Engineer: The target is a cytokinin riboside 5'-monophosphate phosphoribohydrolase from Balneolaceae, or possibly one domain of it, paired with a 75-residue minibinder.

Target sequence: MKRVCVFCGSSSGTNGTFTEETRALGKRLTEHNIELVYGGGSVGLMNVIANTVLTYGGKAHGVIPDHLMQWEVGHTNLTALHVTDSMHERKAMMAELSDAFIALPGGYGTLEELMEAITWLQLKIHKKPVILYNIDGYYDKLIDFIEHAKESGFIDGKNKTLLHSVDNLEDCMRCLGFN

Starting binder: ESAPAAIRRALADVRDPERENRAAVRAFGRRNVEPAAPSSSGDGGIYVLNQEQQRQLKAWMRLARRTWEQILAEQ

Modelled complex:
């Protein structure tokens, strides 16, 4: 396990626990010498995890499309900043650089990235773990909807689990293969 | 070509902030960075920036936005 991709919000949300757990994840990844791959922004939870990793002496790789540079305010202290010419290349590069994916709280962009990573796993484009970090119940309703979709016959519920939902840091690290 | 002249040329026909941002980033890449991967547009590619280039890009983007605002004001 060399690098982990983190999908997370460009805001910090309304619950201080989102920031606290994001910082704890960044610290824990760095303690295991795992490098961060993320959206390259300097706002919200993206800024929290990138700054945490860098503060603890870790490596952070940002991936940002050229048309979002000013909106997400590209970070200037990253180990590497990958500038892409589209959102599609952004997601492809983030996946290429990473051995696993973790979704933290976020909005539509986070959800879109998460669902693409699950779909690529379903289609066997990659074999990498996809982890949903359900901090303080943020994703409870999404998890419920996924179960509803399985019960309704739109998601295969009889075979391999594609998405690992966890609600604490220790279980998150266990999904990455750490005890 | 000087950085201000390259920026002004890149932004001459740009009318909206998202296109300004893209044009400025692409002009920086063409002038200062090796391409990392093919681009679908043909104007520039995916770039990988070290910390010094990240700082240079930030300064470049500030200059580009000021220059673009001047271009719009001239119209």
């Amino acid at each position: 396990m060399k690098r982990v991709c983190v999908f997370c919000g460009s805001s910090s949300g309304t619950n201080g626990t989102f920031t606290e757990e994001t910082r704890a994840l960044g610290k824990r990844l760095t303690e295991h010498n795992i490098e961060l791959v993320y959206g390259g922004g300097s706002v919200g939870l993206m800024n929290v995890i990138a700054n945490t990793v860098l503060t603890y002496g870790g490596k952070a790789h940002g991936v940002i499309p050229d048309h979002l540079m000013q909106w997400e305010v590209g970070h200037t202290n990253l180990t590497a900043l990958h500038v892409t010419d589209s959102m599609h290349e952004r997601k492809a590069m983030m996946a290429e650089l990473s051995d696993a994916f973790i979704a933290l709280p976020g909005g539509y962009g986070t959800l879109e990235e998460l669902m693409e990573a699950i779909t690529w796993l379903q289609l066997k484009i990659h074999k990498k773990p996809v982890i949903l970090y359900n901090i303080d119940g943020y994703y409870d309703k999404l998890i419920d909807f996924i179960e509803h979709a399985k019960e309704s016959g739109f998601i295969d519920g009889k075979n391999k689990t594609l998405l690992h939902s966890v609600d604490n840091l220790e279980d998150c690290m266990r999904c990455l293969g750490f005890n | 070509e000087s950085a201000p002249a390259a920026i002004r040329r890149a932004l001459a026909d740009v009318r909206d902030p998202e296109r300004e941002n893209r044009a400025a980033v692409r002009a920086f890449g063409r002038r200062n960075v090796e391409p990392a991967a093919p681009s679908s547009s043909g104007d520039g590619g995916i770039y990988v920036l070290n910390q010094e280039q990240q700082r240079q890009l930030k300064a470049w983007m500030r200059l580009a936005r000021r220059t673009w605002e001047q271009i719009l004001a001239e119209q």

Where is the site?

Analyst: It spans the target's strand from A80 to T84, the adjoining loops, and helical residues D66, H67, E89 and M93. The binder pairs a strand with that strand and brings its second and third helices alongside. Structures and outcomes here are computed rather than measured, each effect resting on how a prediction model rates the interface. Each variant is compared with the template, the best design so far.

Engineer: What does Q54→M do in the binder's third helix?

Analyst: Q54 packs against target T76, L78 and L81 and hydrogen-bonds to the backbone of N77 and L78. The variant is predicted to bind more tightly and becomes the template. Methionine gives up those bonds but keeps the packing and adds target A80, so a flexible nonpolar chain probably suits this patch. Binder Q51 also gains a hydrogen bond to target L78's backbone, and binder K58 and R62 form salt bridges with target E72.

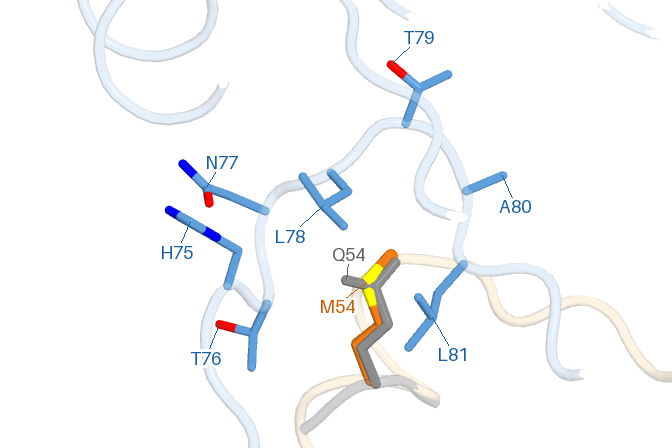
Binder Q54→M near target T76, L78, A80 and L81, with the old side chain gray, the new one orange and target residues blue. Only one of the repeated predictions is pictured each time, with dashes for its possible hydrogen bonds; only those that persist from model to model count as bonds in the text.

Engineer: And R22→Q, in the second helix?

Analyst: R22 lies against target D66 and H67, forming a salt bridge with D66. Computed binding goes down sharply. The model cannot place this variant reliably, but losing the positive charge beside an aspartate is a plausible cause.

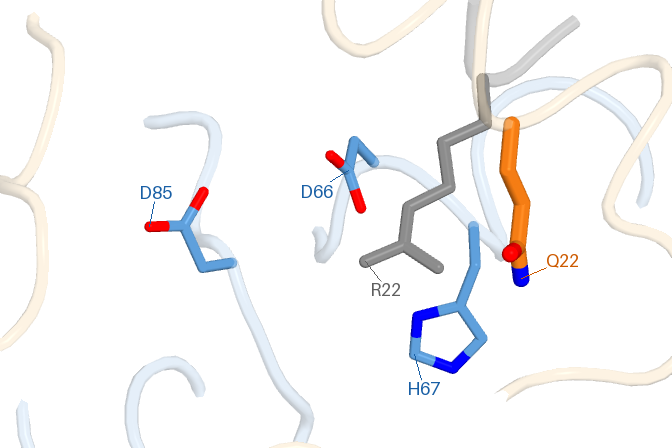
Binder R22→Q with target D66, H67 and D85.

Engineer: What about Q51→R, in the third helix?

Analyst: Q51 touches target N77 and hydrogen-bonds to the backbone of N77 and L78. Predicted affinity decreases greatly. Arginine keeps the N77 bond but only packs against L78, and binder R62 loses its salt bridge to target E72. The shorter, neutral amide may fit this stretch of backbone better.

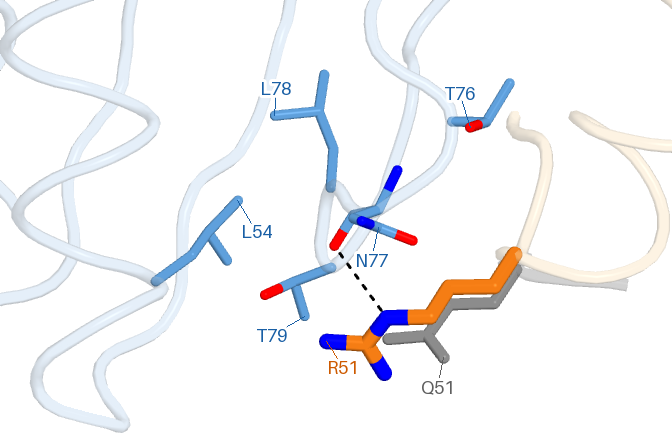
Binder Q51→R beside target T76, N77 and L78.

Engineer: How does N21→F fare?

Analyst: In the template, this second-helix asparagine hydrogen-bonds to target M69's backbone and touches W71. The edit is predicted to weaken binding severely, and the pose becomes uncertain. Phenylalanine cannot make that hydrogen bond, and its ring may be too bulky.

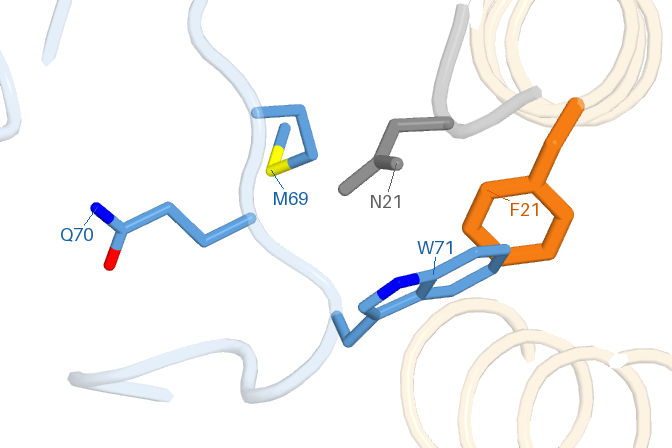
Binder N21→F, overlaid on the template's pose, near target M69, Q70 and W71.

Engineer: What happens with R65→V?

Analyst: R65, in the third helix, rests against target W71. The variant is predicted to bind far more weakly, with no dependable pose. Arginine's long chain can lie along an aromatic ring, whereas valine probably falls short and is also less suited to a helix.

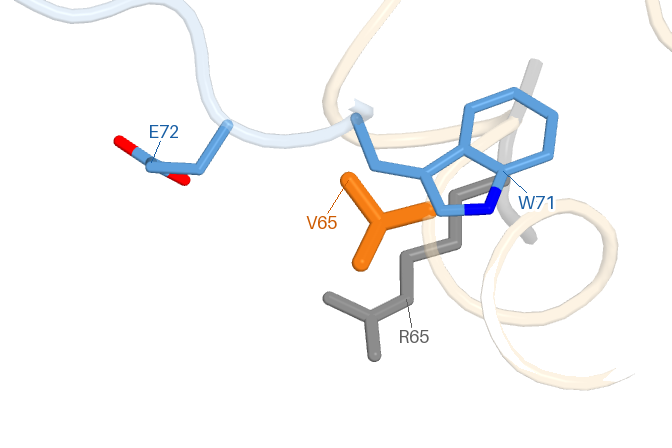
Binder R65→V, overlaid on the template's pose, beside target W71 and E72.

Engineer: And E20→M?

Analyst: E20 touches target W71 from the second helix. Computed binding goes down steeply, and the model finds no convincing placement. Methionine could in principle pack against tryptophan too, so the contacts leave this unexplained.

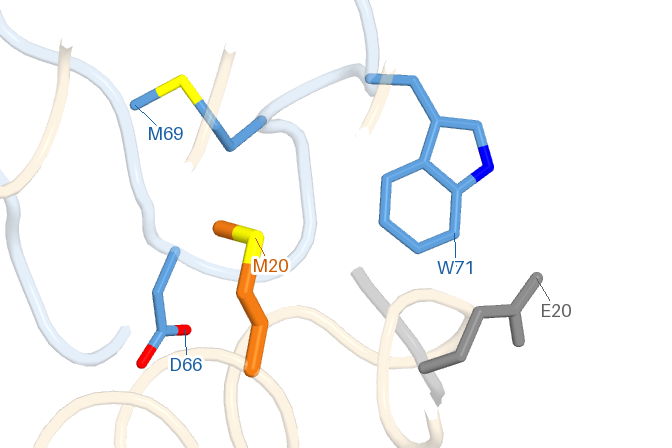
Binder E20→M, overlaid on the template's pose, with target D66, M69 and W71.

Engineer: Back at position 51, what does Q51→E do?

Analyst: It replaces the amide that bonds to the backbone of target N77 and L78. Predicted affinity decreases greatly, leaving no trustworthy pose. Glutamate is nearly the same shape but cannot donate a hydrogen bond. Taken with arginine, this suggests that the position needs a neutral donor of glutamine's length.

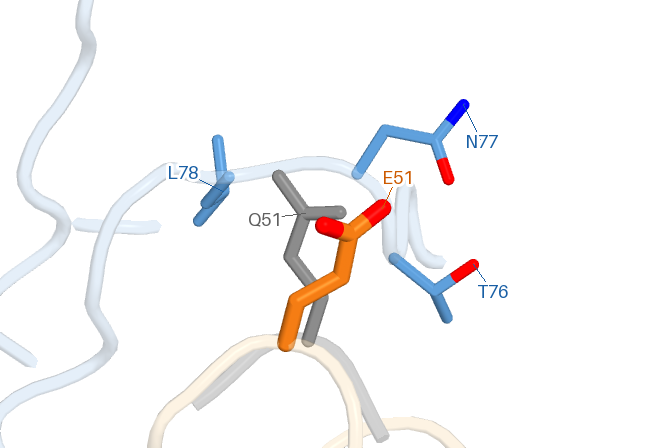
Binder Q51→E near target T76, N77 and L78.

Engineer: What about W68→F, in the third helix?

Analyst: Binder W68 packs against target W71. The edit is predicted to weaken binding substantially. Phenylalanine makes no lasting contact with the target, probably because its smaller ring lacks the reach. Binder L49 picks up target V83, but binder N21, R22 and I46 lose packing with target W71, D66 and E89, respectively.

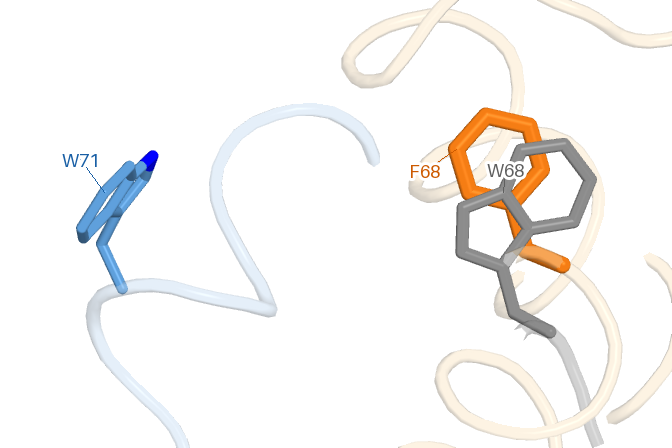
Binder W68→F and target W71.

Engineer: How does M54→Y compare?

Analyst: M54 sits against target T76, L78, A80 and L81. The variant is predicted to bind much more weakly, and its placement is unreliable. Glutamine and methionine are both slender and flexible, so tyrosine's broad, rigid ring may not fit.

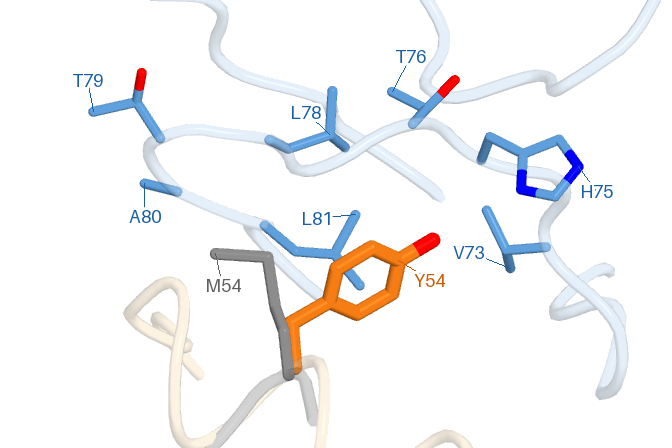
Binder M54→Y among target T76, L78, A80 and L81.

Engineer: And G45→I, in the binder's second strand?

Analyst: G45 only grazes target V83, T84 and D85. Computed binding is essentially unchanged, and the template stays. Isoleucine merely brushes the same residues, so its added bulk apparently finds little to pack against.

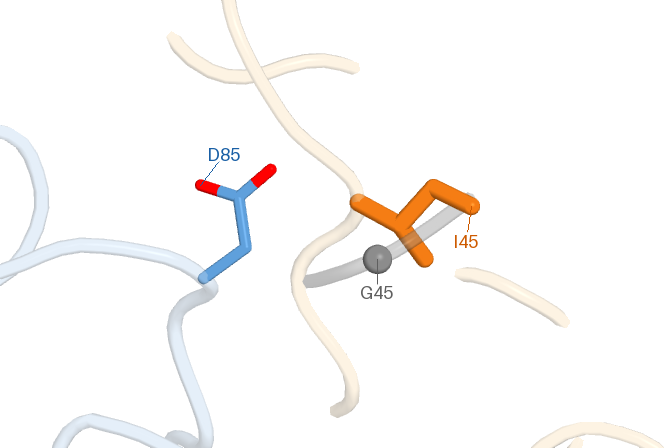
Binder G45→I near target D85.

Engineer: What does R22→Y do?

Analyst: It replaces the arginine that touches target H67 and pairs with D66. Predicted affinity decreases sharply. Tyrosine still packs against both but forms no salt bridge. Binder L49 gains target V83, while binder I46, Y47 and R55 lose packing with target E89, V83 and T76. With both neutral replacements faring poorly, the charge probably matters.

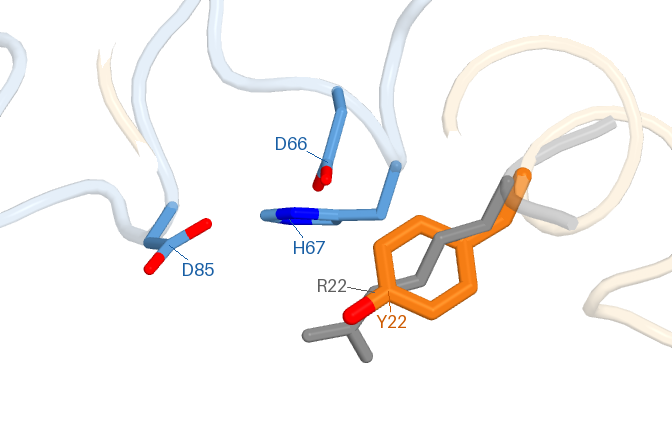
Binder R22→Y with target D66, H67 and D85.

Engineer: What about A64→L, in the third helix?

Analyst: A64 lies against target W71. Computed binding goes down a long way, with no reliable pose. If even alanine reaches the ring, leucine probably crowds it.

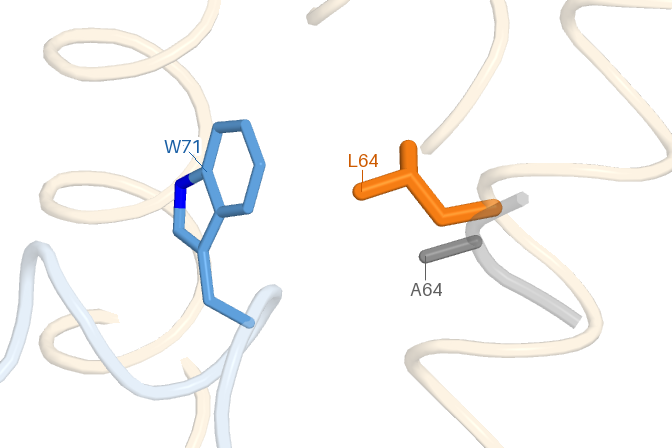
Binder A64→L beside target W71.

Engineer: And D43→H?

Analyst: D43 is in a binder loop and has no consistent contact with the target. The variant is predicted to bind more weakly. Histidine just brushes target D85, and binder N21 gains target Q70. However, binder E20 and A64 lose target W71, and binder K58 loses its salt bridge to target E72. Those losses may account for the result, though why this edit causes them is unclear.

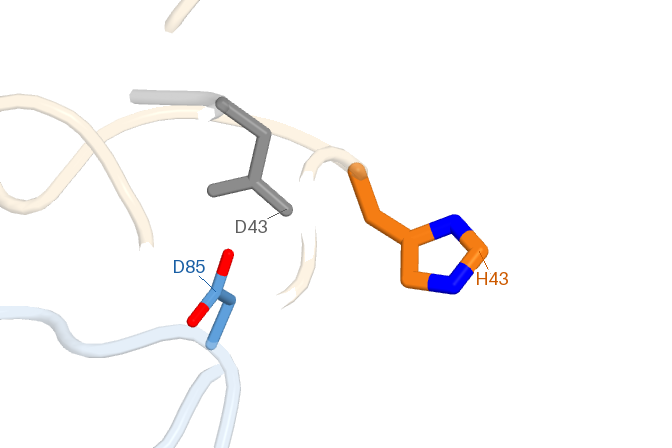
Binder D43→H near target D85, with the template overlaid on the variant's pose.

Engineer: How does L49→V fare, in the second strand?

Analyst: L49 packs against target L81, and their backbones hydrogen-bond. The edit is predicted to weaken binding severely, and the model settles on no clear pose. Valine suits strands and has the same backbone groups, so its shorter reach is the likelier problem.

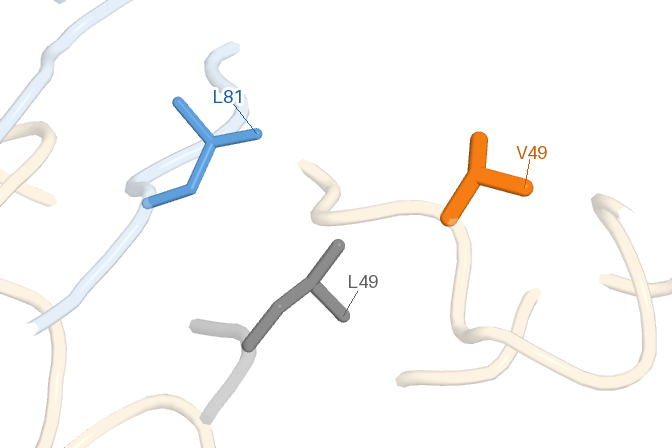
Binder L49→V, overlaid on the template's pose, beside target L81.

Engineer: What happens with G29→L, in the second helix?

Analyst: G29 makes no regular contact with the target. Predicted affinity increases, and this variant becomes the template. Leucine packs against target V83, although binder Y47 stops packing there and binder V25 loses target D66. The gain probably comes from covering a nonpolar side chain, and replacing glycine may also steady the helix.

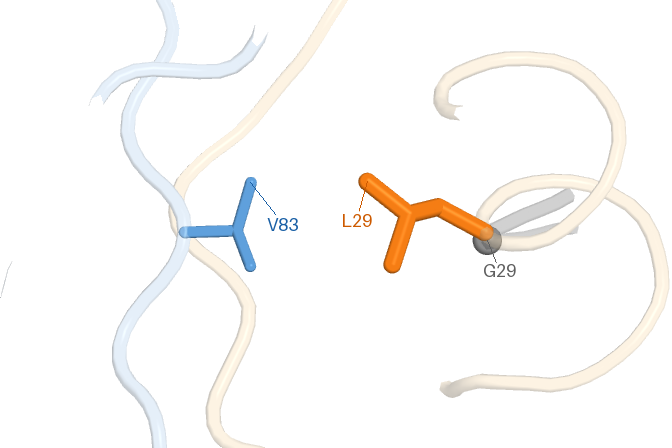
Binder G29→L and target V83.

Engineer: And A24→E, in the same helix?

Analyst: A24 makes only glancing contact with target W71. The variant is predicted to bind far more weakly. Glutamate packs against W71, but binder A64 no longer does, suggesting that the larger, charged side chain disturbs the fit around the ring.

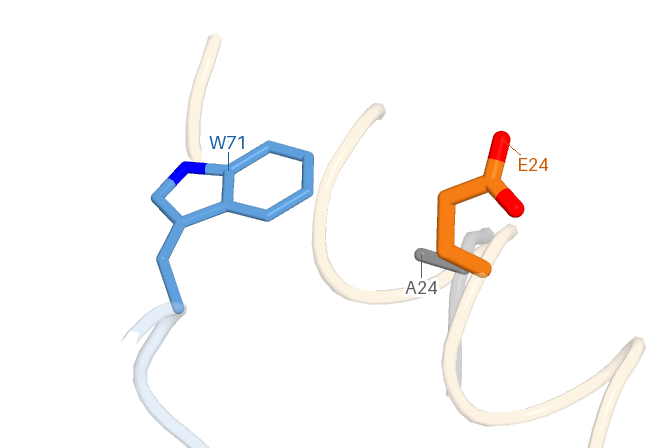
Binder A24→E beside target W71.

Engineer: Which design is best overall?

Analyst: The one carrying Q54→M and G29→L. It is predicted to bind much more tightly than the start, and its interface is modelled with confidence.

Final binder: ESAPAAIRRALADVRDPERENRAAVRAFLRRNVEPAAPSSSGDGGIYVLNQEQMRQLKAWMRLARRTWEQILAEQ

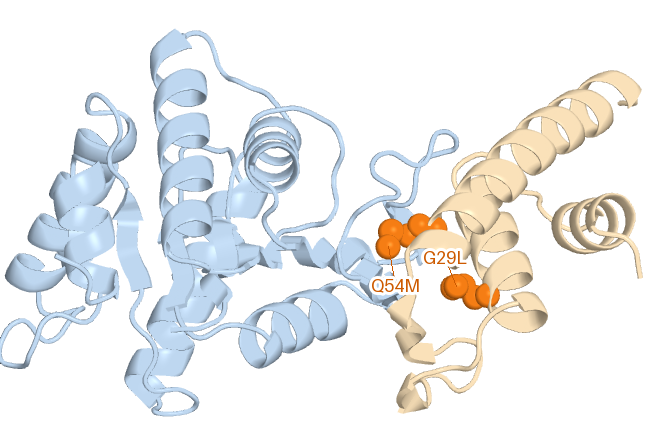
The final complex, with the target pale blue, the binder pale orange and the edited side chains as orange spheres.

Engineer: So what does this target want from a binder?

Analyst: The predictions favor backbone pairing of binder Y47 and L49 with target V83 and L81, backed by nonpolar side chains: leucine at binder positions 29 and 49, and flexible methionine at 54. Among polar contacts, they favor a positive charge at binder 22 facing target D66, and neutral amides at binder 21 and 51 bonding to the target's loop backbone. Binder K58 and R62 pair with target E72, though neither is tested by an edit.

Target W71 appears to need a close-fitting surround, with binder E20, long R65, large W68 and small alanines at 24 and 64. The predictions argue against enlarging those alanines, shortening binder residues 49, 65 or 68, removing the charge at 20 or 22, adding charge at 51, or placing aromatic rings at 21 or 54.